# Designing a minibinder against the Legionella hemin binding protein

The target is the hemin binding protein from Legionella, and the binder is a 63-residue minibinder.

Target sequence: MTAKIISAALLFSLSQISFSAPEKPNNCPTVAALQGVGINFMHKDGDIWYGSVASVNFDTNETWSLVIGEFKAKHEKDAQAKANEALSSLTLTQGPLPFNMNGKDSWVCLYKDQSGHLASAVTPSMDVASLAKQIRF

Starting binder sequence: NEEEEEKKRRIRKEAVKLAKQLLRNIRKERGEPEDDEELSAEDYKLYEELVFIVKILLFVFVN

The predicted pose of the binder on its target:
């Protein structure tokens, strides 16, 4: 039993090394930094498109995922142009805000363009495979 | 098809839940009550925007 007690203390000590929630970012990514990276991916849902950036630091110490939308277009090239235009006039409206998804703590920044398009940056960056496991649909 | 429409329905349900969490956090940071019964017209507009952007987040990164 002595070995199990020592092992339990070691495991308990490892459990006590708590991984704190990500620290609140000092700042949301600036709009200039968002514009400097641009929208890397376009996602189609019927004739509606969404834009994204998978994993980028921008001008911060954190790694962010970004989404922006929605854009009506027949072709990806046209949707990309609309996403670029929306990006050109974004302003930060809220953030960093705490955001918890399935027990995973994160921070969210919200942006809006002059036409009412919306964008959001989330840190830590979103991992599609990991999120699919965590959000049990 | 039906499978794809059911997936979108589930995404919308989750987006509503997360958008409510975000709205509560925004109101808490402003020093406002977290109780939904005291929502202003502006809060409802913000909520609708949050549902929309969280839906996009889930659509893009969960699927």
């Amino acid at each position: 039993m002595t070995a199990k007690i020592i092992s339990a203390a070691l495991l308990f000590s490892l459990s006590q090394i708590s991984f704190s929630a990500p620290e609140k970012p000092n700042n949301c990514p600036t709009v200039a930094a968002l514009q400097g990276v641009g929208i890397n991916f376009m996602h189609k849902d019927g004739d509606i498109w969404y834009g994204s950036v998978a994993s980028v630091n921008f001008d911060t110490n954190e790694t962010w995922s970004l989404v922006i939308g929605e854009f009506k277009a027949k072709h990806e090239k046209d949707a990309q142009a609309k996403a670029n235009e929306a990006l050109s006039s974004l302003t930060l409206t809220q953030g960093p805000l705490p955001f918890n998804m399935n027990g995973k703590d994160s921070w969210v920044c919200l942006y809006k363009d002059q036409s009412g398009h919306l964008a959001s940056a989330v840190t830590p960056s979103m991992d599609v495979a990991s999120l699919a496991k965590q959000i049990r649909f | 098809n039906e499978e794809e429409e059911e997936k979108k329905r589930r995404i919308r349900k989750e987006a509503v839940k997360l958008a409510k969490q975000l709205l509560r956090n925004i109101r808490k940071e402003r020093g406002e009550p977290e109780d939904d019964e005291e929502l202003s017209a502006e809060d409802y507009k913000l909520y609708e925007e949050l549902v929309f952007i969280v839906k996009i987040l889930l659509f893009v990164f969960v699927n």

Every structure and outcome described here was computed by a structure prediction model, and none has been tested by experiment.

## 1. R10M

The first variant changed R10, on the binder's first helix, to methionine. In the starting design, the arginine side chain lay against the target's F137.

The mutation is predicted to be neutral, so the starting design remained the current lead and R10 was kept. M10 still rested on F137. The contact probably depends on the greasy part of the side chain, which both residues have, and not on arginine's charge.

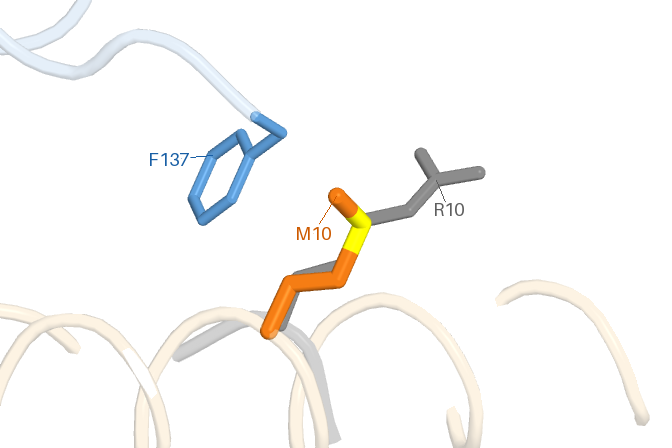
Close-up of R10M beside the target's F137, with the old side chain in gray, the new one in orange and the target residue in blue. Dashes in these pictures mark polar contacts in a single prediction; the discussion ignores those that don't recur across predictions.

## 2. I53A and F59K

This variant carried two mutations on the binder's second helix. I53 sat among the target's V67, L118, A119 and S120, while F59 lay against D45 and Y50.

Together they are predicted to diminish binding, and neither was carried forward. A53 kept only loose contact with L110, L118 and S120. K59 formed a salt bridge with D45 and stayed against Y50. The likeliest weakness is the nonpolar surface lost when isoleucine shrank to alanine, although the pair does not separate the two effects.

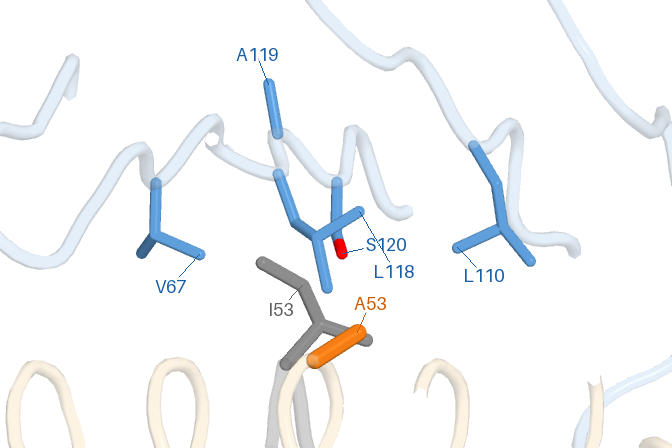
Close-up of I53A with the target's V67, L110, L118, A119 and S120.

## 3. E29Q

E29 sits near the end of the first helix, where it made a salt bridge with the target's K24. The mutation to glutamine kept a similar size and removed the negative charge.

Predicted affinity rises with this change, and E29Q became part of the current lead. Q29 lost the salt bridge and hovered near K24, P96, L97 and P98, touching each only lightly. A neutral side chain may simply suit this largely nonpolar patch better than a charged one, but such light contacts do not fully explain the gain.

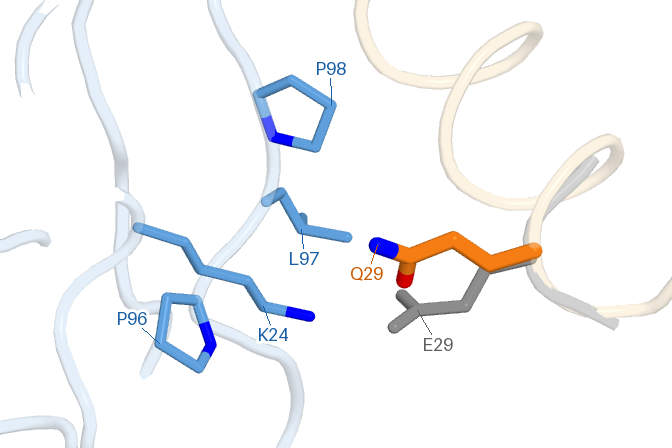
Close-up of E29Q with the target's K24, P96, L97 and P98.

## 4. I26M

I26, on the first helix, lay against the target's Q94 and L97. Methionine replaced its branched side chain with a longer, more flexible one.

The mutation is predicted to be deleterious, and the current lead kept I26. M26 held on to L97 and lost Q94, while L58 gained a contact with I135 elsewhere. The longer side chain may fit this spot less well, though the contacts alone don't settle the matter.

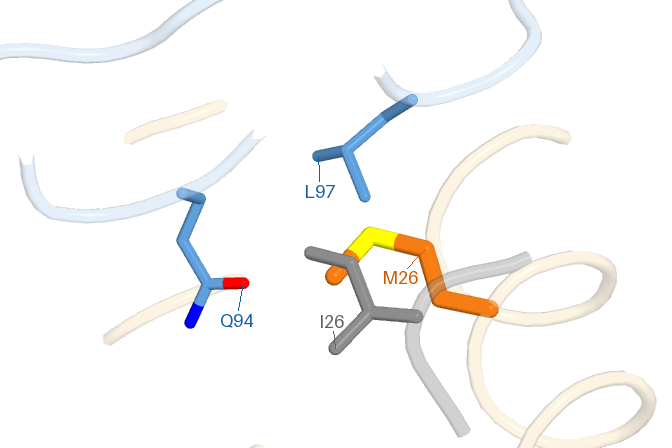
Close-up of I26M with the target's Q94 and L97.

## 5. L58I

L58, on the second helix, touched the target's L131 in the current lead. Isoleucine has the same number of carbons, arranged differently.

Binding is predicted to be essentially unchanged, and L58 stayed in place. I58 moved its contacts to I135 and F137. All of these neighbors are nonpolar, which probably explains why one greasy side chain could stand in for the other.

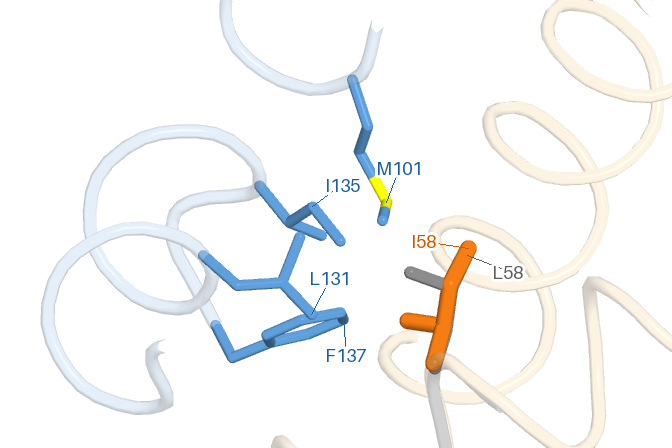
Close-up of L58I with the target's M101, L131, I135 and F137.

## 6. E49M

E49, on the second helix, formed a salt bridge with the target's K112 and also lay against L118. Methionine kept a long side chain and gave up the charge.

This mutation is predicted to destabilize the complex strongly, so E49 was retained. M49 still touched L118, but the salt bridge was gone, and I53 and L57 each lost a contact elsewhere. The likely reason is that K112's positive charge was left without its acidic partner.

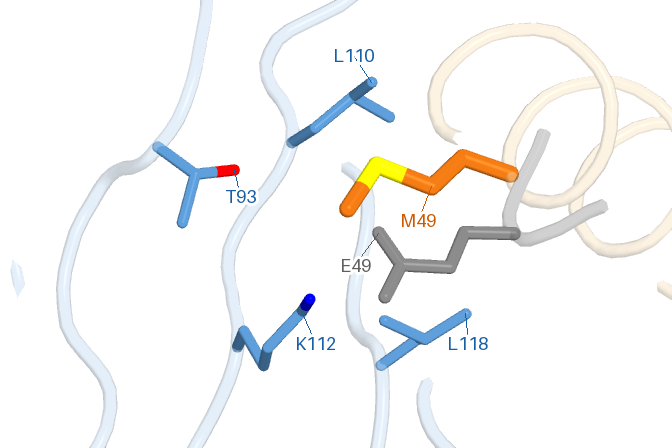
Close-up of E49M with the target's T93, L110, K112 and L118.

## 7. N25W and L57M

This variant joined one mutation on each helix. N25 hydrogen-bonded to the backbone of the target's P98 and lay against the same residue. L57 was surrounded by V67, V122 and M126.

The pair is predicted to diminish binding severely, and the current lead kept both original residues. W25 covered L97 and P98 without the hydrogen bond, and M57 touched V67 and F99. Q21 also lost its hydrogen bond to the backbone of N100. Losing these polar anchors is a plausible cause, but the separate shares of N25W and L57M are unknown.

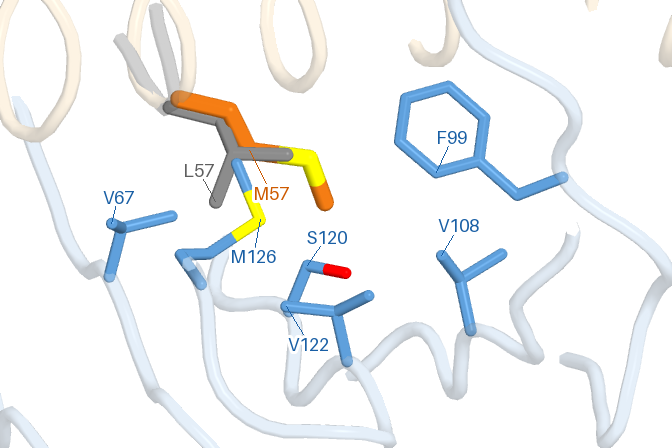
Close-up of L57M with the target's V67, F99, V108, S120, V122 and M126.

## 8. R10D and K17R

Both mutations fell on the first helix. R10 lay against the target's F137, and K17 had no lasting contact with the target. Aspartate reversed the charge at position 10, while arginine preserved it at position 17.

Together they are predicted to be deleterious, and neither entered the current lead. D10 had no lasting contact, whereas R17 hydrogen-bonded to N102. Q21 lost its contact with N100. The new hydrogen bond evidently did not make up for the rest, but this pair alone cannot show which mutation was responsible.

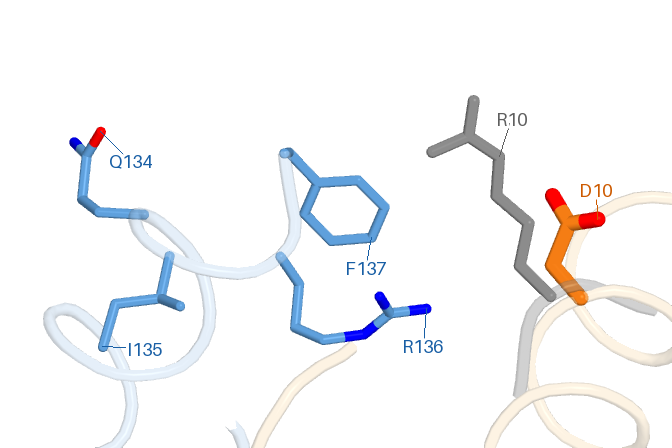
Close-up of R10D with the target's Q134, I135, R136 and F137.

## 9. Q29M and N63W

Q29, already part of the current lead, had only light contacts with the target's K24, P96, L97 and P98. N63, at the very end of the binder, had no lasting contact. This variant made both residues nonpolar.

The two mutations together are predicted to be neutral, and the current lead was left as it was. M29 settled against L97, while W63 still found no partner on the target. Position 29 seems to accept a neutral side chain whether it is polar or greasy, provided that N63W was not masking an effect.

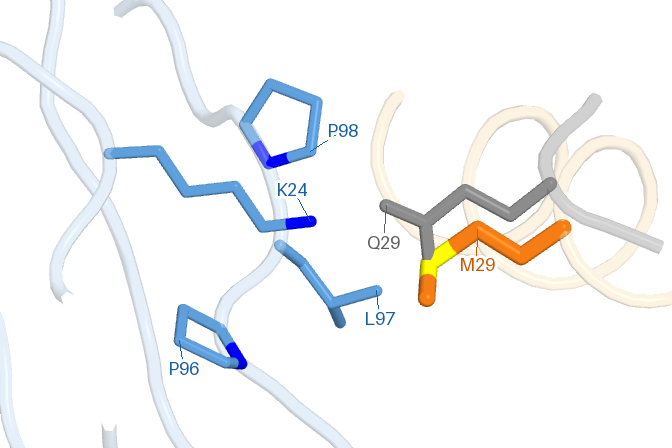
Close-up of Q29M with the target's K24, P96, L97 and P98.

## 10. F59V

F59, on the second helix, lay against the target's D45 and Y50. Valine is smaller and not aromatic.

No real change in binding is predicted, and F59 was kept. V59 gave up D45 but still touched Y50. That remaining nonpolar contact may be most of what this position contributes.

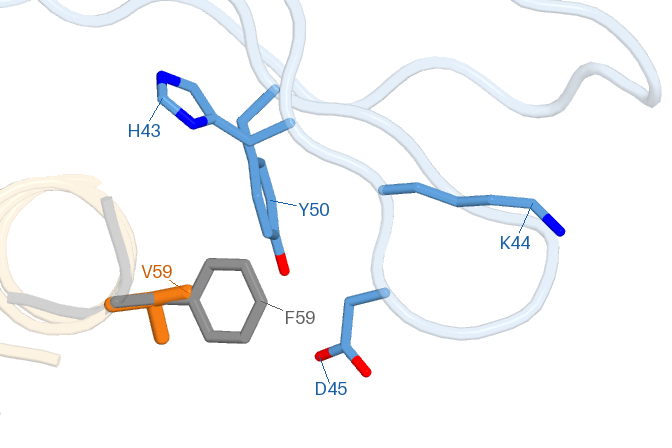
Close-up of F59V with the target's H43, K44, D45 and Y50.

## 11. L57F

L57 sat in a nonpolar pocket formed by the target's V67, V122 and M126. Phenylalanine brought a larger, aromatic side chain to the same place.

Predicted affinity neither rises nor falls to any meaningful degree, so L57 remained. F57 kept all three contacts and added S65 and M101. Leucine probably filled the site well enough already, leaving the extra contacts little to add.

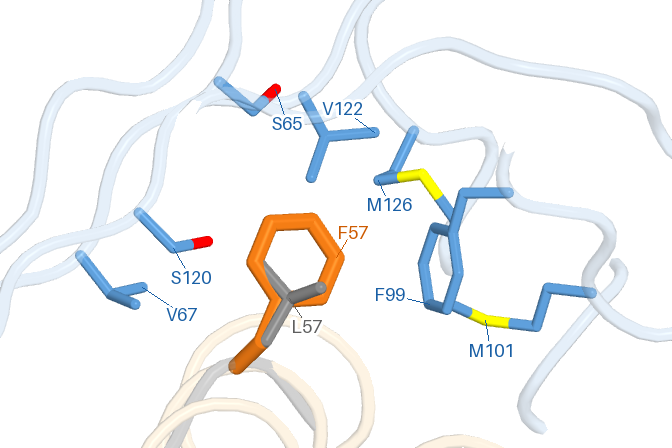
Close-up of L57F with the target's S65, V67, F99, M101, S120, V122 and M126.

## 12. R10D

This variant made R10D alone, without K17R. As before, R10 lay against the target's F137.

The mutation is predicted to be neutral, and R10 was retained. This time D10 stayed in contact with F137. Arginine, methionine and aspartate were therefore all tolerated here as single changes. The loss seen with the earlier pair thus points to K17R, or to the two mutations acting together.

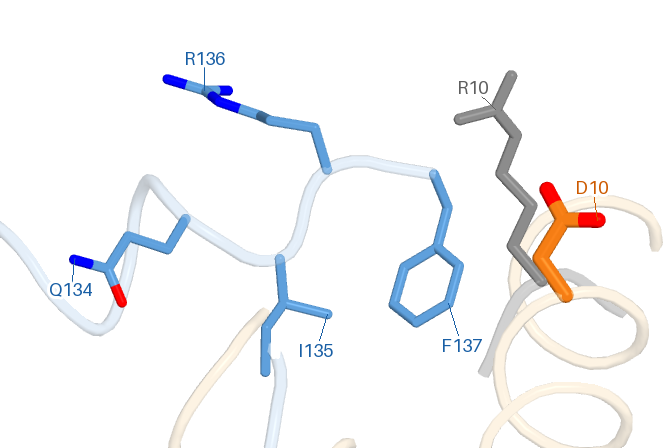
Close-up of R10D, made alone, with the target's Q134, I135, R136 and F137.

## 13. L22Y

L22, in the middle of the first helix, lay against the target's F99. Tyrosine added an aromatic ring and a hydroxyl group.

Binding is predicted to diminish greatly, and L22 was kept. Y22 touched more of the target, reaching L97, P98 and F99. However, Q21 lost its hydrogen bond to the backbone of N100, and N25 lost its own to the backbone of P98. The bulkier side chain probably disturbed these neighboring anchors, at a cost its own contacts did not repay.

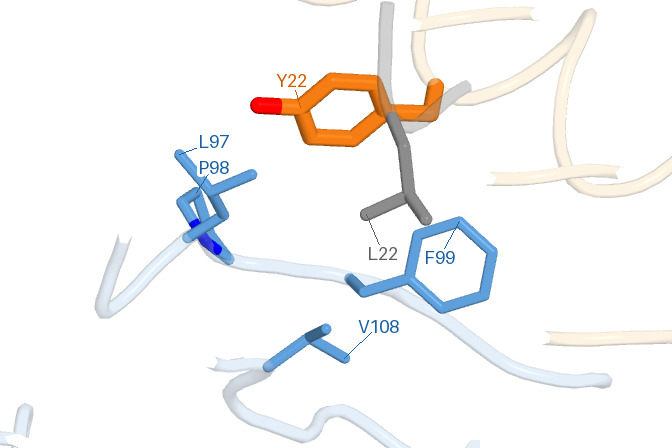
Close-up of L22Y with the target's L97, P98, F99 and V108.

## 14. V54M

V54, on the second helix, had no lasting contact with the target. Methionine extended the nonpolar side chain.

The mutation is predicted to be beneficial, and V54M joined E29Q in the current lead. M54 reached V108 and S120, but only lightly. Several contacts shifted elsewhere, with E14 gaining L131 and L18 losing M101. Greater nonpolar reach may have helped, but the contacts give only a partial explanation.

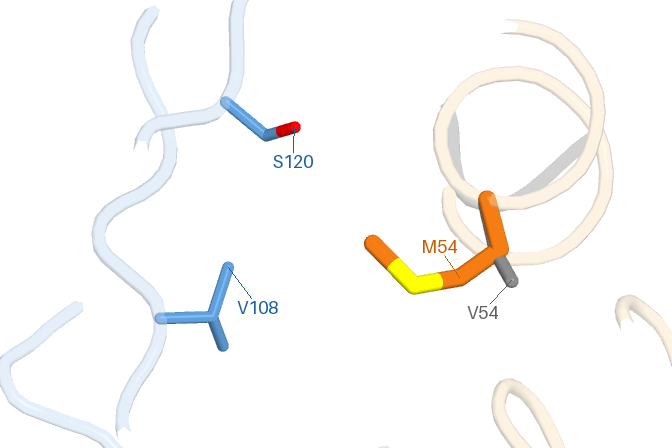
Close-up of V54M with the target's V108 and S120.

## 15. I26A and L50F

This variant trimmed one helix and enlarged the other. I26 lay against the target's Q94 and L97, while L50, on the second helix, touched L110 only lightly.

The pair is predicted to stabilize the complex, and both mutations were carried forward. A26 kept L97, and F50 lay against L97 and L110. Q29 also gained a hydrogen bond to the backbone of P96. The larger aromatic side chain at position 50 probably covered more nonpolar surface, but the gain belongs to the pair, since neither mutation was tried alone.

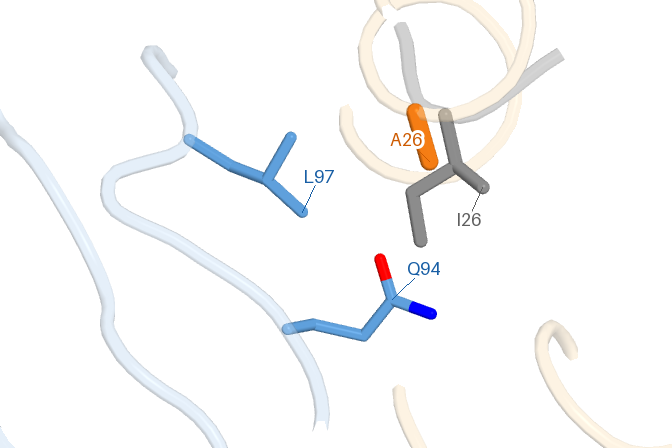
Close-up of I26A with the target's Q94 and L97.

## 16. F52K

F52, on the second helix, lay against the target's G69, E70 and L118. Lysine exchanged the aromatic ring for a long, positively charged side chain.

The mutation is predicted to make little difference, and F52 stayed. K52 kept only L118, and M54 lost its contact with F99. The carbon chain of lysine can still cover a nonpolar neighbor, which may be why the swap was tolerated.

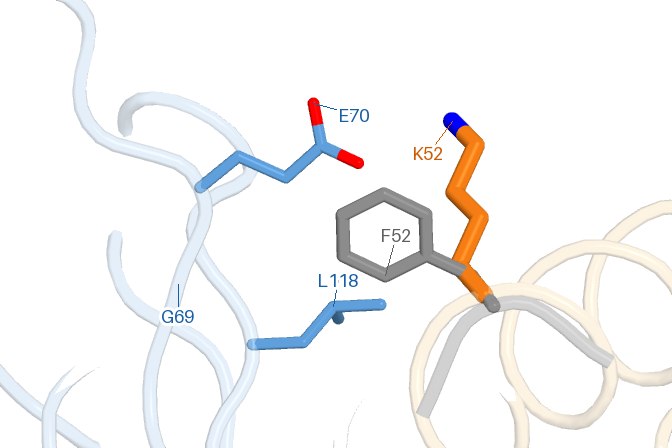
Close-up of F52K with the target's G69, E70 and L118.

## The final design

The best design overall was the lead from variant 15, carrying E29Q, V54M, I26A and L50F. Its predicted affinity is far above that of the starting design.

Final binder sequence: NEEEEEKKRRIRKEAVKLAKQLLRNARKQRGEPEDDEELSAEDYKLYEEFVFIMKILLFVFVN

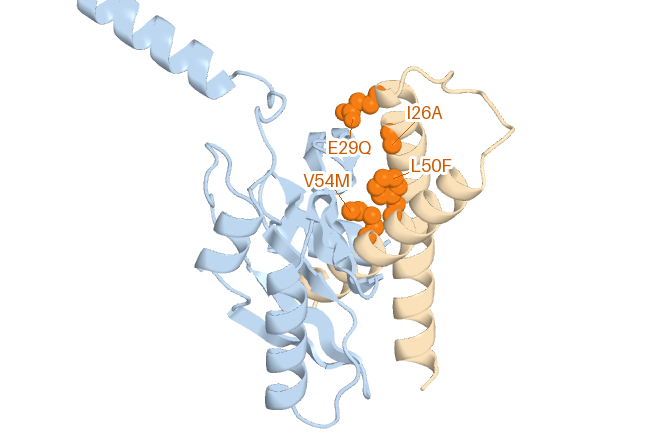
The whole final complex, with the target in pale blue, the binder in pale orange and the side chains that differ from the start shown as orange spheres.

## What this target wants from a binder

The predictions favor a greasy second helix with one well-placed acid. E49 should stay acidic to pair with the target's K112, as losing that charge was strongly deleterious. I53 fills a nonpolar site around V67, L110 and L118, and a large aliphatic side chain looks safest there, although I53A was tested only alongside F59K. Position 57 accepts leucine or phenylalanine, and position 58 leucine or isoleucine. Phenylalanine at 50 and methionine at 54 are favored, the former only as tested with I26A.

On the first helix, Q21 and N25 hold the backbone of N100 and P98 through their side chains. Both variants that disrupted these hydrogen bonds, L22Y and the N25W pair, fared very poorly. Leucine is therefore the better choice at 22, and bulky aromatics are best avoided at 22 and probably at 25. Position 26 disfavors methionine and accepts alanine when F50 is present. At position 29, glutamine is preferred to glutamate.

Positions 10, 52 and 59 tolerated quite different side chains as single changes, so they offer room to adjust other properties. More contacts did not reliably mean better predicted binding: L57F gained some without benefit, and L22Y gained some while losing its neighbors' anchors.